# Nanobody variants against a halobacterial IclR-type domain

The target was an HTH iclR-type domain-containing protein from Halobacteria.

Target sequence: MYRRVDWMKAADQAILQLLGPPKSLELTPSNIARNTGLSRGYTSSRLSVLVDQGLVEVDEEEGSHPFYSVSDLGKGVLDGEISPQDLM

Starting nanobody: EVQLLESGGGEVQPGGSLRLSCAASGFTISDYRVSWYRQAPGKQREWVSVILPSGSTYYAESVKGRFTISRDNAKNTLYLQMSSLRAEDTAVYYCARLEVDPGGRVTHSWGQGTLVTVKP

The site was largely helical, taking in target residues Asp52, Gln53, Asp72, Leu73, Asp86 and Leu87, with Trp7, Ile82 and Met88 on loops. Numbering runs sequentially along each chain, not by an antibody scheme. All structures and effects on binding were computed, not measured.

## CDR1 and CDR2 around target Asp86 and Leu87

Bearing Leu52→Trp in CDR2, the binder was predicted to bind far less strongly than the start, which remained the working design. Leucine had rested against target Leu73, Ile82 and Asp86. With tryptophan no reliable pose emerged, suggesting that the ring was too large for this patch.

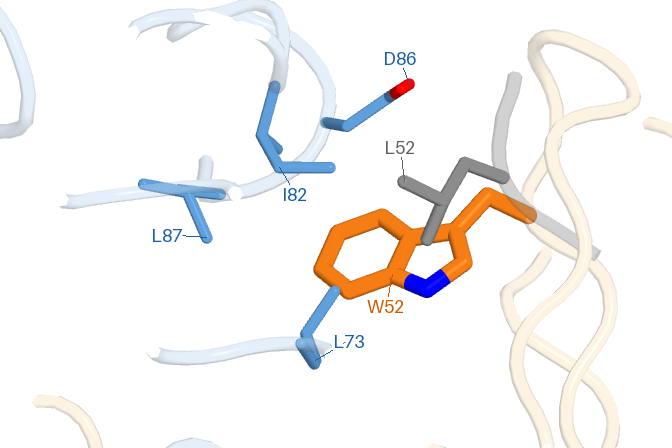
Leu52→Trp, with the old side chain gray, the new one orange, and target Leu73, Ile82, Asp86 and Leu87 blue. In every panel, a dashed line is a polar contact in that particular model; a bond that most other predictions lack is treated as absent in the text.

Next to the working design, the CDR1 variant Arg33→Phe was predicted to bind far worse. Arginine had hydrogen-bonded to the side chain and backbone of target Gln53 and lain against Leu87. A phenyl ring cannot supply those bonds, which may be why the variant could not be placed with confidence.

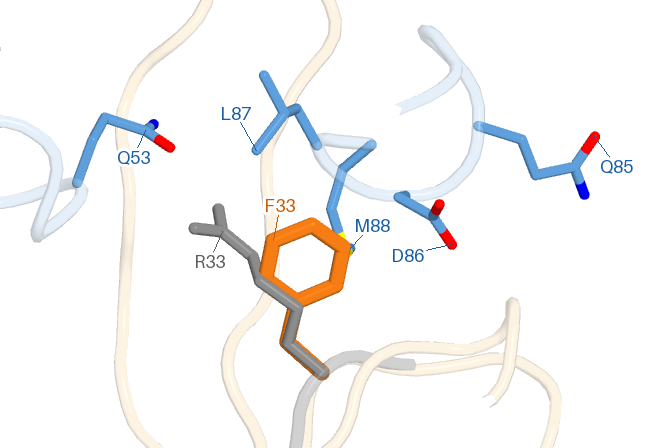
Arg33→Phe laid onto the earlier pose, near target Gln53, Asp86 and Leu87.

The CDR2 variant Ser54→His was expected to associate about as readily as the working design and was not kept. Serine had hydrogen-bonded to target Asp86 through both backbone and side chain. Histidine retained the side-chain bond, which apparently sufficed.

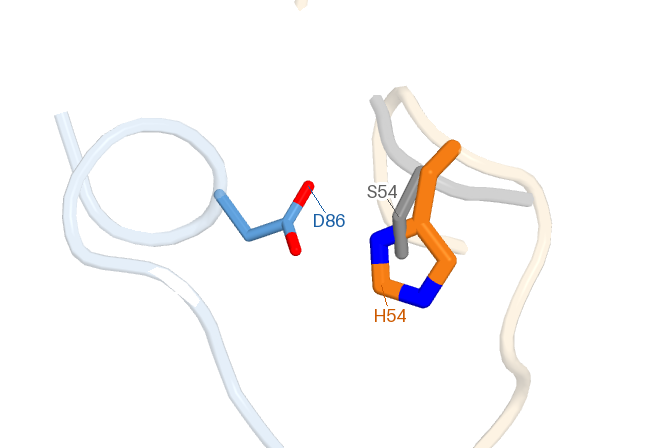
Ser54→His beside target Asp86.

## CDR3 near target Gln53

What Val106→Pro did to predicted binding was improve it, and the mutation entered the working design. Valine had touched target Asp52 and Gln53, whereas proline met Val49 and Gln53. Its ring may have stiffened the loop while offering a nonpolar surface to the helix.

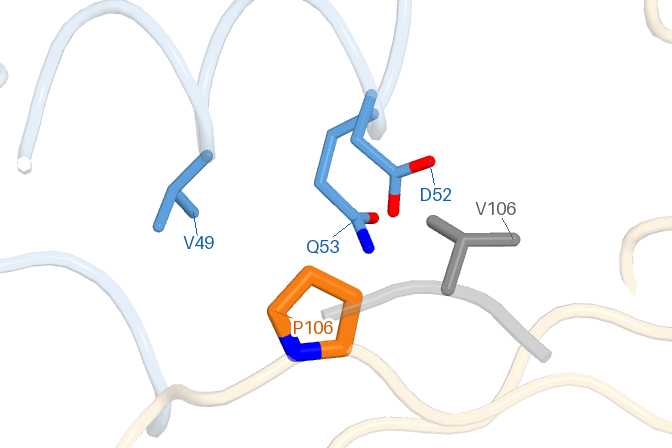
Val106→Pro with target Val49, Asp52 and Gln53.

The next step was Glu99→Asp, which left modelled affinity about level and was not retained. Glutamate had made no lasting contact, and aspartate only grazed target Gln53. Binder Trp47 lost its contact with target Leu73 at no evident cost.

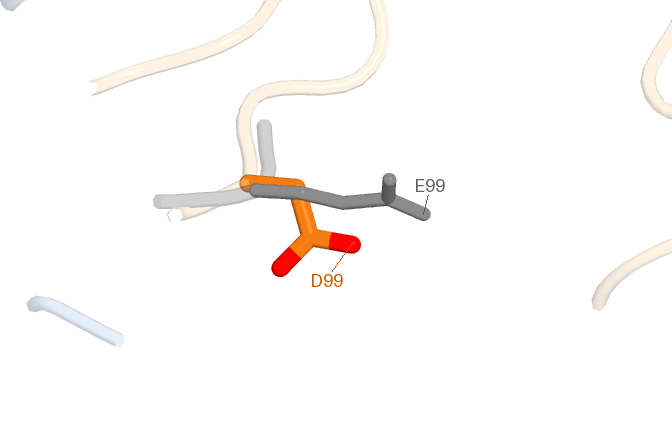
Glu99→Asp, with no target residue close enough to draw.

Gly104→Leu moved computed binding essentially nowhere, so glycine stayed. It had only brushed target Trp7, and leucine found no steady partner for its added bulk. Binder Val100 also drew away from target Trp7.

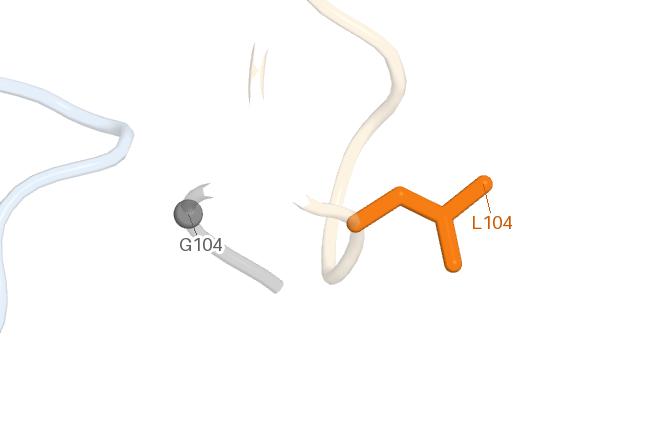
Gly104→Leu, with the old binder laid onto the new pose and no target residue in drawing range.

## CDR2 against target Leu73 and Ile82

Carrying Tyr58→Phe, the binder was predicted to bind with much the same strength, and tyrosine was kept. Either ring lay against target Asp72, Leu73 and Ile82, so the hydroxyl seemed dispensable. Binder Trp47 and Val50 lost touch with target Leu73, as did binder Pro106 with target Val49.

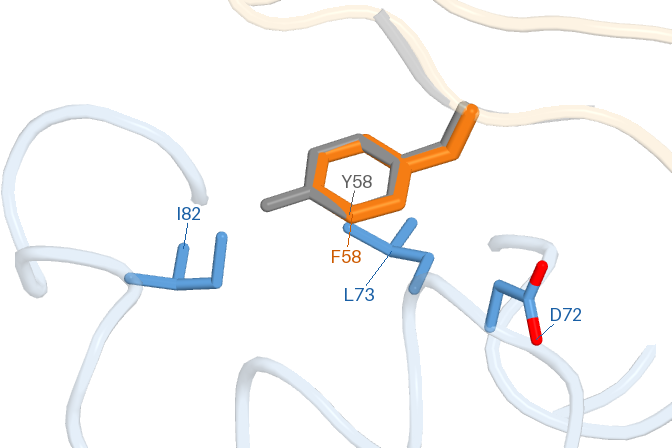
Tyr58→Phe with target Asp72, Leu73 and Ile82.

Compared with the working design, Leu52→Lys bound far worse in the prediction and was dropped. Leucine had sat against target Ile82 and Asp86, while lysine yielded no dependable pose. Despite the nearby aspartate, a flexible, charged chain probably made a poor cover for the nonpolar isoleucine.

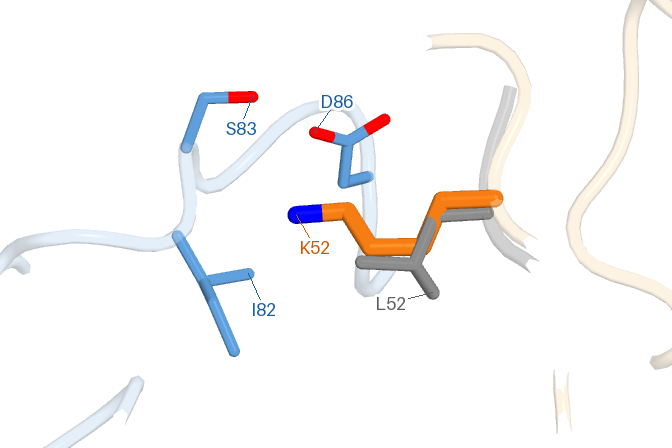
Leu52→Lys laid onto the earlier pose, near target Ile82, Ser83 and Asp86.

## Along the CDR3 loop

The Gly103→Glu variant was expected to associate more readily, and it became the working design. Neither residue held a steady target contact, so direct interactions did not explain the gain. Binder His108 acquired a hydrogen bond to target Asp52, while binder Val50 and Pro106 left target Leu73 and Val49, respectively. Replacing a flexible glycine may have shifted the loop.

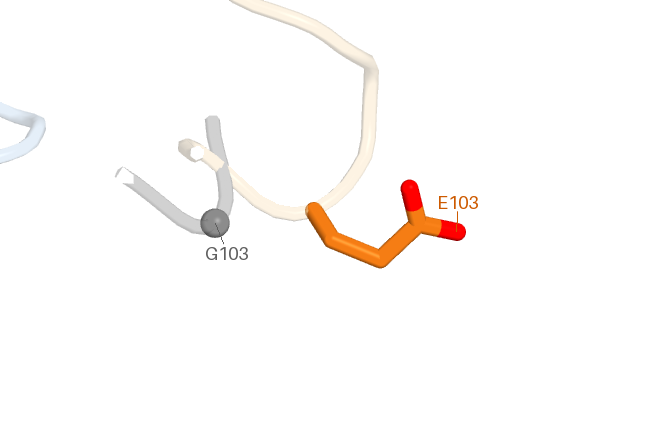
Gly103→Glu, with no target residue near enough to show.

The effect of Leu98→Trp on modelled binding was to reduce it, and leucine stayed. Leucine had only skimmed target Trp7, Gln53 and Leu87. Tryptophan pressed against target Trp7, Leu87 and Met88 and hydrogen-bonded to Gln53, and binder Trp47 and Val50 gained contacts too. Binder Arg33 no longer leaned on target Asp86. Crowding may have outweighed the added contact.

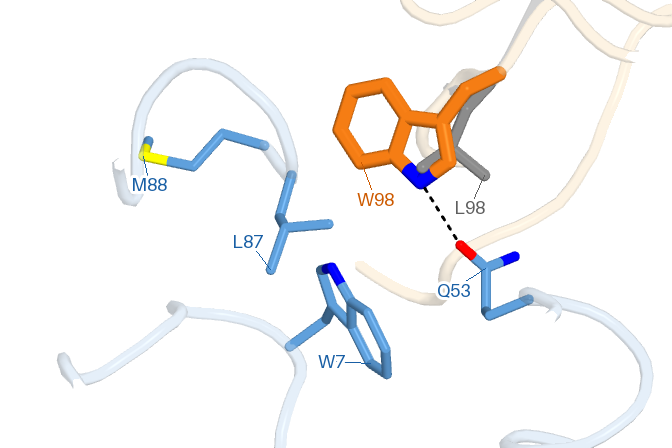
Leu98→Trp among target Trp7, Gln53, Leu87 and Met88.

Then came His108→Tyr, which sharply lowered predicted affinity and was discarded. Histidine had hydrogen-bonded to the side chain of target Asp52, whereas tyrosine reached its backbone. The longer residue may have fitted poorly, though this switch hardly explained so large a loss.

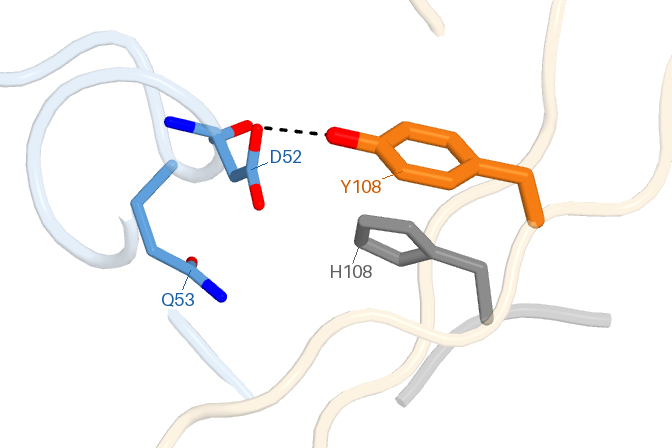
His108→Tyr beside target Asp52 and Gln53.

The reversal Pro106→Val pushed computed binding downward, so proline remained. Proline by now lay against target Trp7, and valine returned to target Asp52 and Gln53. Binder Glu103 gained a salt bridge and backbone hydrogen bond with target Arg46, and binder Gly104 bonded to target Gln53, but binder His108 released target Asp52. The decline despite new polar contacts again suggested that proline's influence on loop shape mattered.

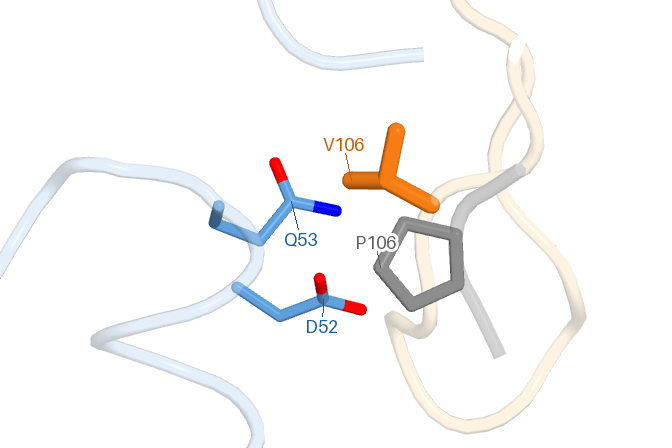
Pro106→Val near target Asp52 and Gln53, with the old binder laid onto the new pose.

## The CDR1 and CDR2 face

Bearing Tyr58→His, the binder had roughly unchanged predicted strength, and the mutation was not adopted. Tyrosine had covered target Asp72, Leu73 and Ile82. Histidine stayed on Leu73 and hydrogen-bonded to Asp72, which was no longer close to the like-charged binder Glu61. These changes may have offset the reduced packing.

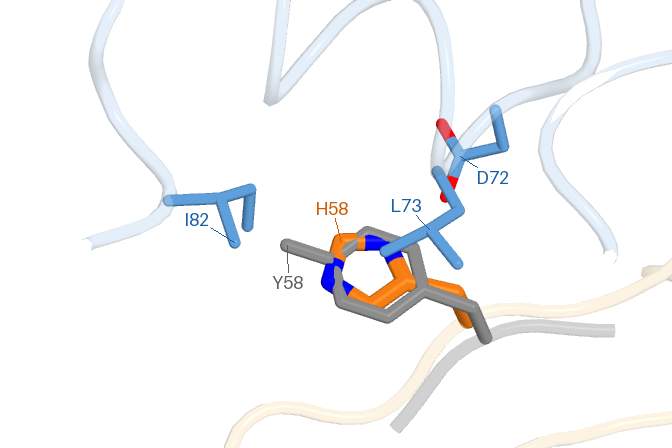
Tyr58→His with target Asp72, Leu73 and Ile82.

Beside the working design, Arg33→Ile was predicted to bind far worse and was set aside. Arginine had stretched along target Asp86 and Leu87, hydrogen-bonding to Gln53 and the Leu87 backbone. Isoleucine gave no trustworthy pose, plausibly because it lacked both the reach and the polar tip.

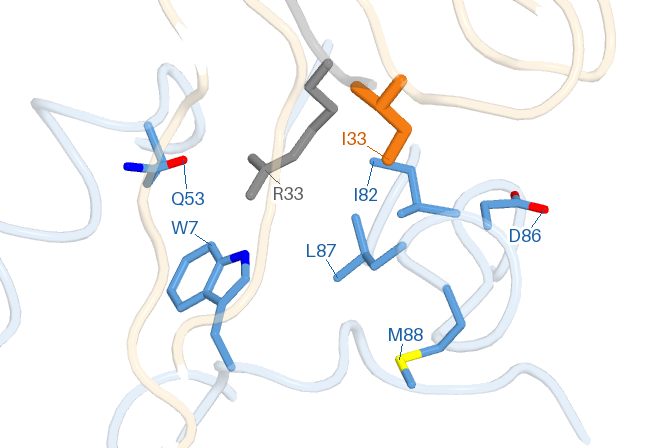
Arg33→Ile near target Trp7, Gln53, Asp86 and Leu87.

The Arg33→Pro variant was expected to associate far less readily, so arginine stayed. Proline touched target Leu87 and Met88 but replaced none of arginine's hydrogen bonds. The disturbance seemed to spread to CDR2, where binder Leu52 and Pro53 came off target Asp86 and binder Ser54 lost its backbone bond to it.

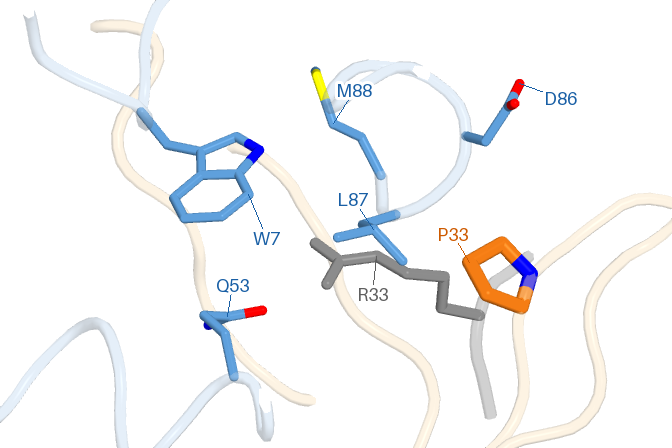
Arg33→Pro near target Gln53, Asp86, Leu87 and Met88.

What Leu52→Arg did to predicted binding was reduce it greatly, and it was rejected. Leucine's fit against target Ile82 and Asp86 gave way to an uncertain pose. Together with tryptophan and lysine, this pointed to a need for a moderately sized nonpolar side chain.

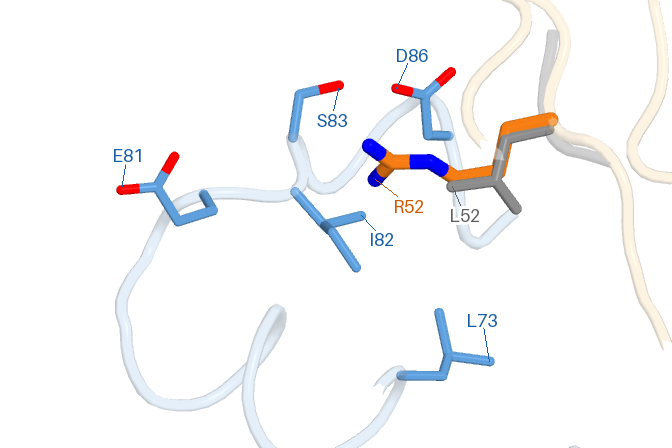
Leu52→Arg laid onto the earlier pose, near target Leu73, Glu81, Ile82 and Asp86.

## The base of CDR3

With Leu98→Asp, modelled affinity fell steeply, and the working design stood. Leucine's light contacts with target Trp7, Gln53 and Leu87 became a faint one with Met88. Binder Val50 regained target Leu73, while binder Arg33 lost its packing on target Asp86 and binder His108 its bond to target Asp52. A carboxylate was probably costly in these largely nonpolar surroundings.

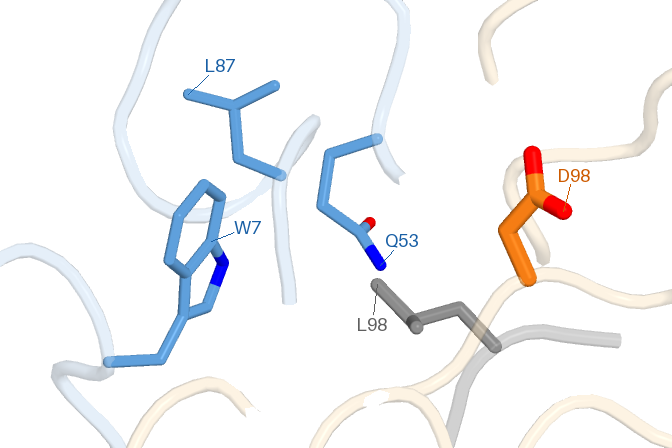
Leu98→Asp with target Trp7, Gln53 and Leu87.

Leu98→Ala pushed predicted binding far upward and was carried forward. Like aspartate, alanine only grazed target Met88 and brought the same changes at binder Arg33, Val50 and His108. Binder Trp47 also met target Ser71, as it had with Leu98→Trp. Contacts alone therefore did not explain the gain. A small, uncharged residue may have let the surfaces settle together without crowding or burying a charge.

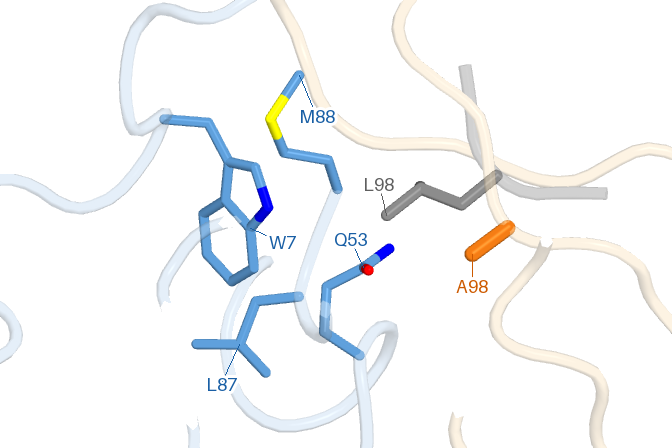
Leu98→Ala with target Trp7, Gln53, Leu87 and Met88.

## The whole interface

The best design combined Leu98→Ala, Gly103→Glu and Val106→Pro. It had a confidently modelled interface and was predicted to bind far better than the start.

Final nanobody: EVQLLESGGGEVQPGGSLRLSCAASGFTISDYRVSWYRQAPGKQREWVSVILPSGSTYYAESVKGRFTISRDNAKNTLYLQMSSLRAEDTAVYYCARAEVDPEGRPTHSWGQGTLVTVKP

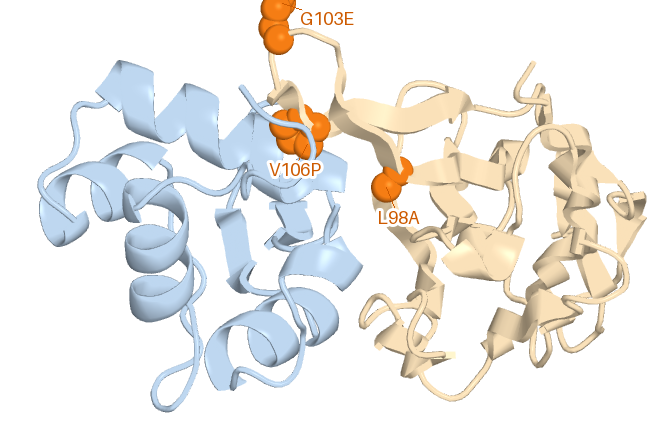
The final complex, with the target pale blue, the binder pale orange and the side chains that differ from the start as orange spheres.

The predictions favored a binder anchored by Arg33, whose long side chain hydrogen-bonded to target Gln53 and the backbone of Asp86 and Leu87, and by Leu52, a medium-sized aliphatic residue against target Ile82 and Asp86. Binder position 58 accepted each ring tried over target Leu73, and position 54 accepted serine or histidine as a partner for target Asp86. Framework contacts, never varied, included binder Trp47 on target Leu73 and a salt bridge from binder Lys64 to target Asp72.

In CDR3, the predictions favored a small, neutral residue at 98, glutamate over glycine at 103, proline over valine at 106 and histidine over tyrosine at 108. They argued against nonpolar replacements at binder position 33, against large rings or charge at 52, and against bulk or negative charge at 98, even where bulk added contacts.